Substitutions in a nanobody against acyl carrier protein

Target, acyl carrier protein: MSTVEERVKKIVCEQLGVKEGDVQLTSKFVEDLGADSLDTVELVMALEEEFETEIPDEEAEKITTVQDAIDYILANQ

Starting nanobody, numbered sequentially along the chain: EVQLVESGGGLVQPGGSLTLSCAASGSISSIEVMAWYRQAPGKKRELVAGITRSGRIRYMDSVKGRFTISRDNAKNSVYLQMNSLRAEDTAVYYCAAYQLPPGYKTYWGQGTLVTVSS

Here is the predicted structure of the unmutated complex.
């Protein structure tokens, strides 16, 4: 049974091609984990799919770190 | 505000080809990524291909070698050339456009149906 944190980190690793040990809660997707423009779009959609939630554009703009993604999902379960 | 208009869908036999087109209009100067998605009945919507303004491309594995995405920045259009079509390619295909931060924004077209059937 996986926590929200574990599930988010897995998606980040899969989408960005990074190792789980390289992912911190404070990691910025673009600046720290090397996400390009396609990665950013796919990451948002992968999170929506995994957690069966919608991330409105104005909320997606605020999601820049791993922690930001986790916080959104927990607030919108 | 951006508007997306798809065209080119239809009925085609297995092994056939179709070209989908999507024209963007409106406030298009900030659009970074354009993409094609598809959704078959009872299935999740999935990315087929995406292309950045600079021409960087990504395809889903099942379409590599059969589909080609291209972008004409002067015409604000994206195209999907679909060759060697199979029954599993049957779906509604959606054009999407993305503005990235600052001001993240997602735009979707109305969809165009592609049916691959004998």
């Amino acid at each position: 049974m996986s926590t929200v944190e574990e599930r988010v980190k897995k998606i980040v690793c899969e989408q960005l091609g990074v190792k789980e040990g390289d992912v911190q809660l404070t990691s910025k997707f673009v600046e720290d984990l090397g996400a390009d423009s396609l990665d950013t779009v796919e990451l948002v959609m992968a999170l929506e799919e995994e957690f069966e939630t919608e991330i409105p554009d104005e909320e997606a703009e605020k999601i820049t770190t791993v922690q930001d993604a986790i916080d959104y999902i927990l607030a919108n379960q | 505000e951006v508007q997306l208009v798809e065209s080119g869908g239809g009925l085609v036999q297995p092994g056939g080809s179709l070209t989908l087109s999507c024209a963007a209009s409106g406030s298009i100067s900030s659009i970074e990524v354009m993409a094609w998605y598809r959704q078959a009945p009872g299935k999740k919507r999935e990315l087929v291909a995406g292309i950045t303004r600079s021409g960087r491309i990504r395809y889903m594995d099942s379409v590599k070698g059969r589909f080609t995405i291209s972008r004409d920045n002067a015409k604000n259009s994206v195209y999907l050339q679909m060759n060697s079509l199979r029954a599993e390619d049957t779906a509604v295909y959606y054009c999407a456009a993305y503005q990235l931060p600052p001001g993240y924004k997602t735009y979707w077209g109305q969809g165009t149906l592609v049916t691959v059937s004998s």

All structures and binding outcomes were computed predictions, not measurements.

1. Binder Leu100, a CDR3 residue resting against target Ser37, was changed to Phe. With this substitution, the complex was predicted to be more stable, and the variant became the incumbent, the best design so far. Phe100 kept Ser37 and also reached target Thr40 and Val41, suggesting that the larger ring covered the helix better. Binder Lys44 stopped packing against target Glu49.

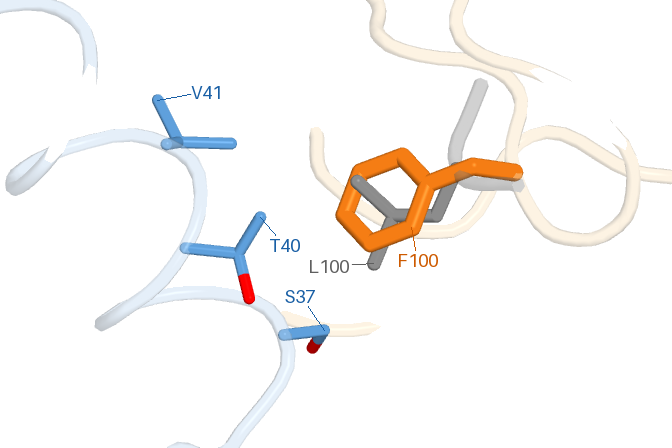
Leu100 to Phe, with the old side chain gray, the new one orange, and target Ser37, Thr40 and Val41 blue. Here and below, any dashes link polar atoms that lie close in one sampled model; only those that persist from model to model count as bonds in the text.

2. Arg56 to Asp and Arg58 to Lys in CDR2 were combined with Tyr104 to Glu in CDR3. Arg56 had formed a salt bridge with target Asp36, Arg58 had paired with Asp39 and Glu42, and Tyr104 had lain against Asp57, Ala60 and Glu61. The variant was predicted to be strongly affinity-lowering. It could not be placed reliably on the target. Repulsion between the added carboxylates and the acidic surface was a plausible cause, although no substitution was isolated.

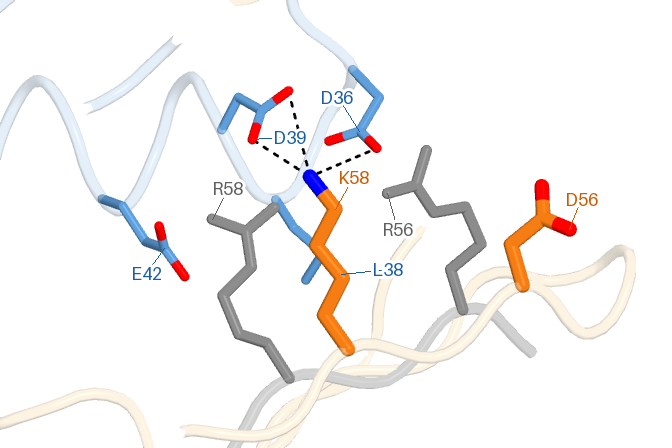
Arg58 to Lys and Arg56 to Asp, with target Asp36, Leu38, Asp39 and Glu42.

3. This round combined Arg58 to Ser, Gly103 to Ala and Tyr104 to Arg. Arg58 had touched target Leu38 besides making its salt bridges, Gly103 had grazed Glu61, and Tyr104 had formed a backbone hydrogen bond with Glu61. The substitutions left the binder with tighter predicted binding, and all three were carried forward. Ser58 hydrogen-bonded to target Glu42, while binder Arg56 gained contact with Leu38 and a salt bridge with Asp39. Arg104 kept the tyrosine's contacts and added a salt bridge with target Asp57, probably suiting that acidic patch. Ala103 remained peripheral, and Phe100 lost target Thr40.

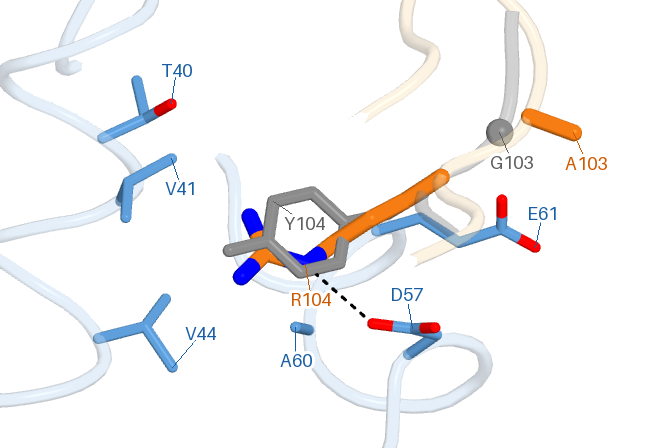
Tyr104 to Arg and Gly103 to Ala, with target residues including Asp57, Ala60 and Glu61.

4. Ser30 to Asn, Ser58 to Arg and Tyr98 to His were made together. Ser30 in CDR1 had no consistent partner, Ser58 had contacted target Leu38 and Glu42, and Tyr98 in CDR3 had covered Val41. This binder was predicted to hold the target far more loosely than the incumbent. No dependable complex emerged. A smaller, more polar ring may have suited Val41 poorly, but its effect could not be separated from the others.

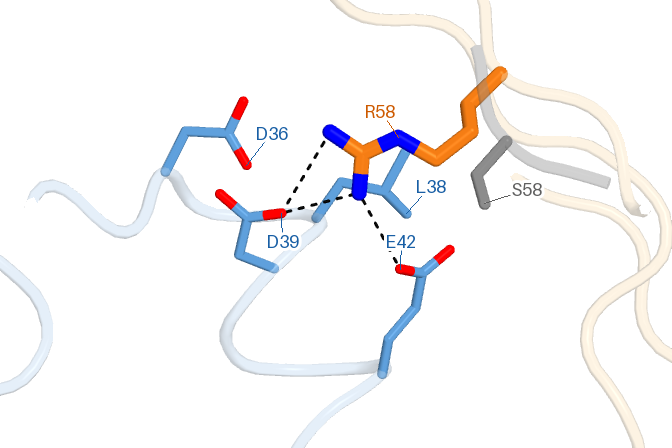
Ser58 to Arg, with target Asp36, Leu38, Asp39 and Glu42.

5. Binder Ser58, the hydrogen-bond partner of target Glu42, was changed to Asp. Carrying this substitution, the binder was severely impaired in modelled binding. Its placement was uncertain, but a negative charge beside target Glu42 and Asp39 would probably have been repelled.

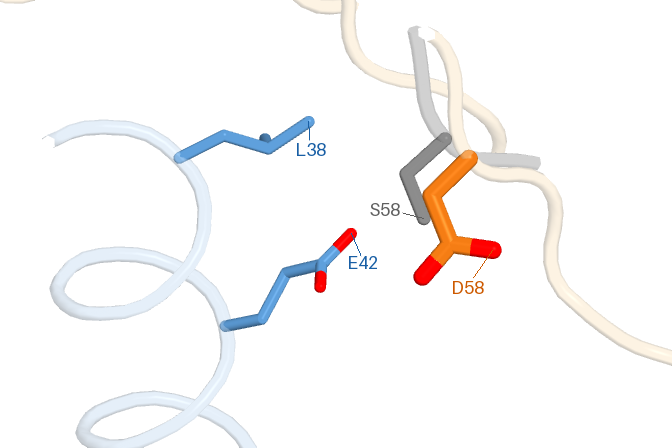
Ser58 to Asp, with target Leu38 and Glu42.

6. Binder Glu32 in CDR1, which lay against target Ser37, was changed to Asp. The resulting complex was expected to be much less stable. No reliable contacts were available to explain why shortening the side chain, with its charge unchanged, cost so much.

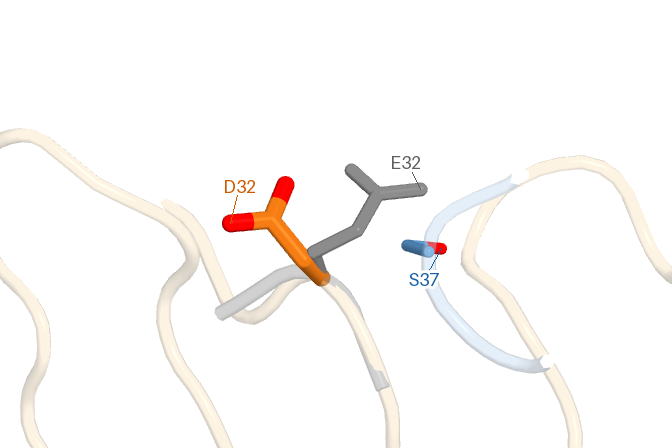
Glu32 to Asp, overlaid on the earlier design's pose, with target Ser37.

7. Binder Pro101, a CDR3 residue without a persistent target contact, was changed to Glu. The variant was predicted to be strongly affinity-enhancing and became the incumbent. Glu101 found no steady partner either, and packing was lost between binder Glu32 and target Ser37, and from binder Val33 and Phe100 to target Val41. The contacts did not explain the gain; removing proline's backbone constraint may have let the loop settle differently.

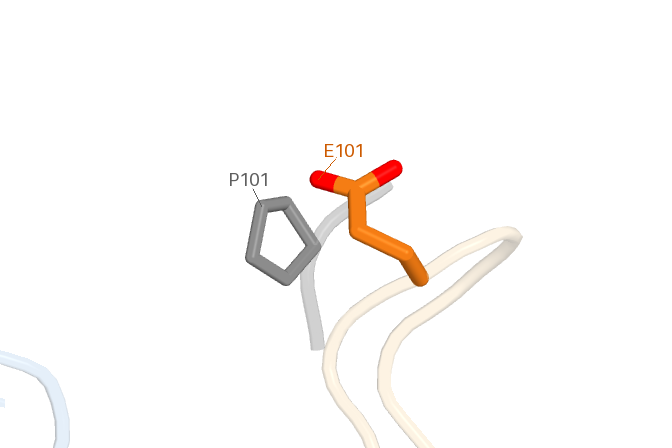
Pro101 to Glu, with no target residue near enough to be drawn.

8. Gly50 to Val in CDR2 accompanied Arg104 to Ser and Thr106 to Tyr in CDR3. Gly50 had only brushed target Leu38. Arg104 had paired with target Asp57 and, in this incumbent, hydrogen-bonded to Thr40, while Thr106 had hydrogen-bonded to Asp57. The substitutions left predicted binding far weaker. No convincing binding mode was found. Removing both side chains that held Asp57 was a likely contributor, though added bulk at position 50 could also have mattered.

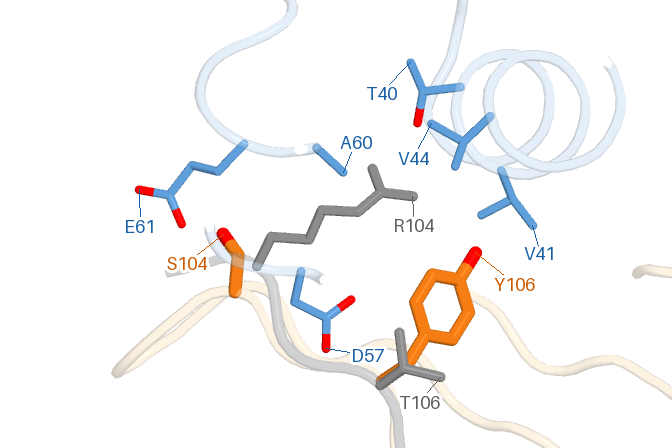
Arg104 to Ser and Thr106 to Tyr, overlaid on the earlier design's pose, with target residues including Thr40, Asp57 and Glu61.

9. Glu32 to Asp, Thr52 to Asn and Phe100 to Met were combined. Glu32 had skimmed target Ser37, Phe100 had packed against it, and Thr52 in CDR2 had touched Leu38. This binder was predicted to hold the target about as well as the incumbent, which was retained. Asp32 hydrogen-bonded to target Ser37, Asn52 to Asp36 and Ser37, and Met100 kept the Ser37 contact. Binder Val33 regained target Val41. Asp32 was thus tolerated here, unlike in round 6, perhaps owing to Glu101 or the accompanying substitutions.

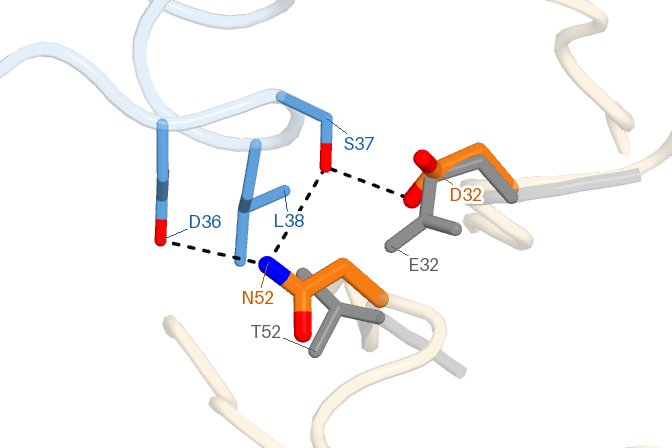
Thr52 to Asn and Glu32 to Asp, with target Asp36, Ser37 and Leu38.

10. Thr52 to Asn was made alone, replacing a side chain that rested on target Leu38. Carrying it, the binder was essentially unchanged in predicted binding, and Thr52 stayed. Asn52 kept Leu38 and hydrogen-bonded to target Asp36 and Ser37, while binder Glu32 engaged Ser37 and Val33 regained Val41. The added hydrogen bonds may only have repaid the cost of removing water from these polar groups.

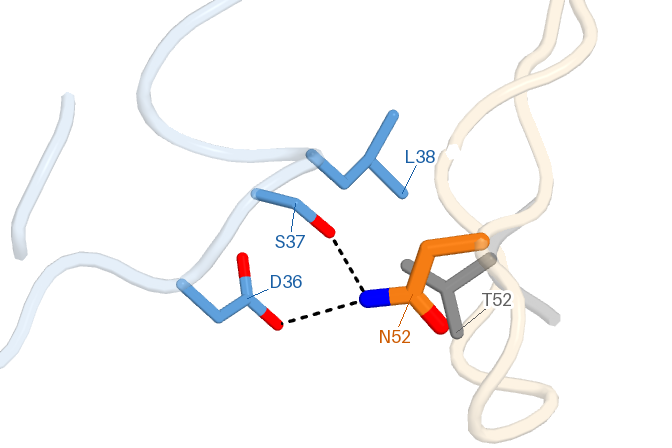
Thr52 to Asn, with target Asp36, Ser37 and Leu38.

11. Binder Glu32, in marginal contact with target Ser37, was changed to Tyr. With this substitution, the complex was computed to be far less stable. Its geometry was unresolved. The bulky ring may have fitted poorly, although size alone could not account for the behaviour of Asp here in round 6.

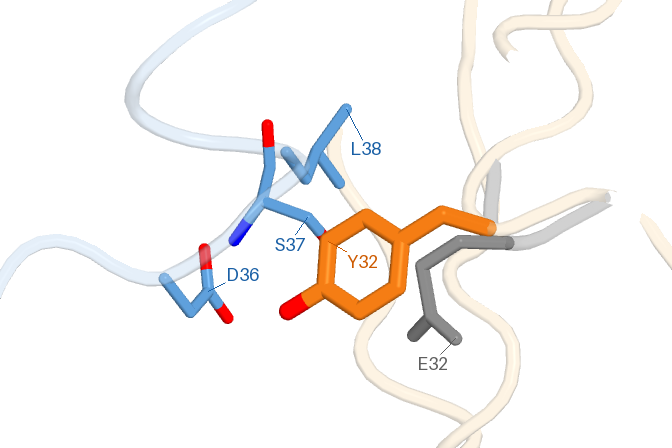
Glu32 to Tyr, overlaid on the earlier design's pose, with target Asp36, Ser37 and Leu38.

12. Val33 to Thr, Gly50 to Val and Ser58 to Arg altered three binder positions around target Leu38. Val33 in CDR1 had also touched target Ser37, and Ser58 had bonded to Glu42. The variant was predicted to be sharply affinity-lowering. It yielded no trustworthy pose. Added polarity and bulk may have disturbed the fit around Leu38, but the individual effects were not separable.

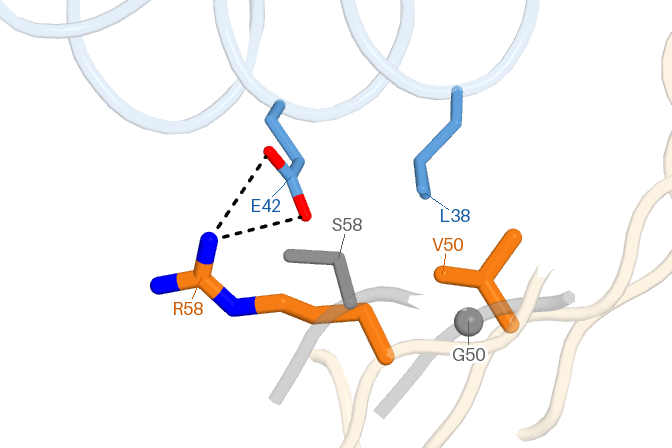
Ser58 to Arg and Gly50 to Val, with target Leu38 and Glu42.

13. Binder Arg104, which contacted target Thr40, Asp57, Ala60 and Glu61, was returned to Tyr. The substitution left the binder gripping less tightly in the prediction. Tyr104 preserved the packing and the backbone hydrogen bond but lacked the Asp57 salt bridge and the Thr40 hydrogen bond. Contacts regained by binder Glu32 and Val33 did not compensate, suggesting that arginine's advantage lay in its charged, hydrogen-bonding tip.

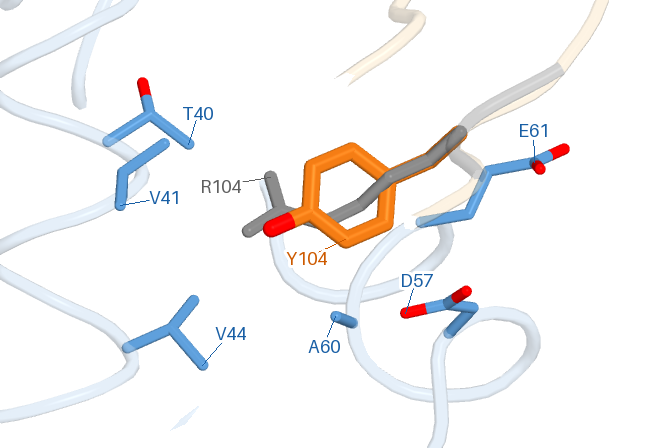
Arg104 to Tyr, with target residues including Thr40, Asp57, Ala60 and Glu61.

14. Gly50 to Ile, Ser58 to Ile and Tyr98 to Trp were introduced together. Gly50 had lain just within reach of target Leu38, Ser58 had contacted Leu38 and Glu42, and Tyr98 had met Val41. This binder was modelled as holding the target more loosely. Both isoleucines packed against Leu38, Trp98 kept Val41, and binder Trp108 reached target Met45. However, the hydrogen bond to Glu42 disappeared, binder Leu47 lost Glu42, and binder Val33 exchanged Leu38 for Val41. The larger hydrophobic residues seemed to displace useful contacts.

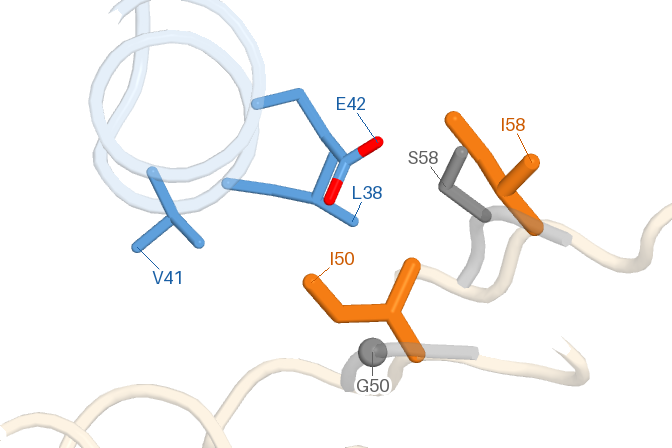
Ser58 to Ile and Gly50 to Ile, with target Leu38, Val41 and Glu42.

15. Binder Ser58, which touched target Leu38 and hydrogen-bonded to Glu42, was returned to Arg on its own. Carrying this substitution, the binder was impaired in predicted binding. Arg58 nevertheless restored salt bridges with target Asp39 and Glu42, so the contacts offered no direct explanation. With binder Arg56 already paired to Asp39, a second arginine may have cost more in crowding and desolvation than it returned.

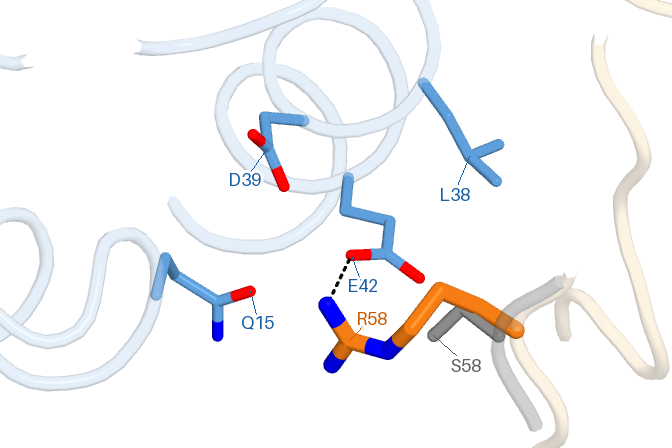
Ser58 to Arg, with target Gln15, Leu38, Asp39 and Glu42.

16. Binder Lys105 in CDR3, which scarcely reached target Asp57, was changed to His. The complex was predicted to be about as stable as before, and Lys105 was retained. His105 made similarly slight contact, consistent with a peripheral position.

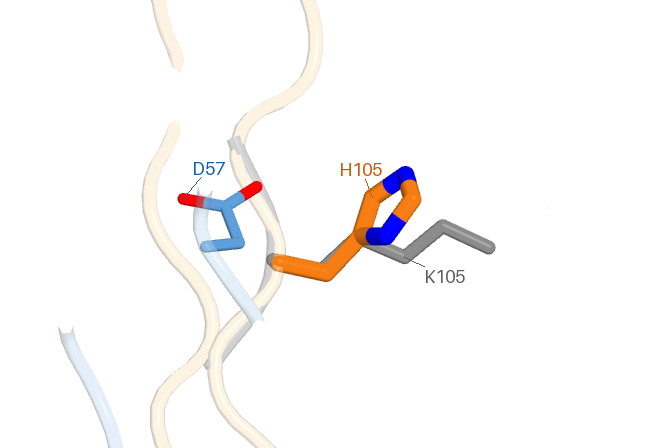
Lys105 to His, with target Asp57.

The best design overall came from round 7 and was predicted to bind far better than the starting nanobody. It carried Arg58 to Ser, Leu100 to Phe, Pro101 to Glu, Gly103 to Ala and Tyr104 to Arg.

Final sequence: EVQLVESGGGLVQPGGSLTLSCAASGSISSIEVMAWYRQAPGKKRELVAGITRSGRISYMDSVKGRFTISRDNAKNSVYLQMNSLRAEDTAVYYCAAYQFEPARKTYWGQGTLVTVSS

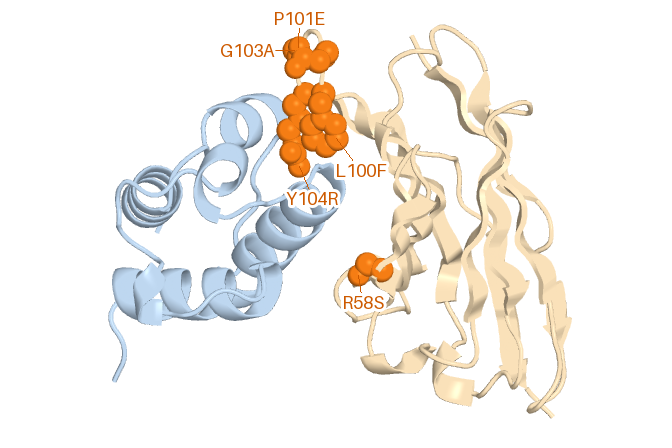
The final complex, with the target pale blue, the binder pale orange and side chains differing from the start as orange spheres.

The predictions favored selectively placed positive charge against this acidic target: binder Arg56 beside target Asp36 and Asp39, and binder Arg104 beside Asp57, supported by hydrogen bonds from Thr106. At binder position 58, a small, neutral serine bonded to target Glu42 was preferred to either Arg or Asp. The target's hydrophobic residues were covered by binder Val33 and Thr52 (Leu38), Tyr98 (Val41), and framework Tyr37 and Leu47 (Met45), the last two never varied. In CDR3, aromatic Phe was favored over Leu at position 100, and Glu strongly over Pro at 101, despite making no steady contact.

Asn52 and His105 were tolerated in the binder without predicted benefit. The predictions argued against an acid at position 58, Tyr at 32 and, depending on context, Asp at 32. Less certainly, because the substitutions came in groups, they also disfavored acids at 56 and 104 and added bulk around target Leu38, as at position 50.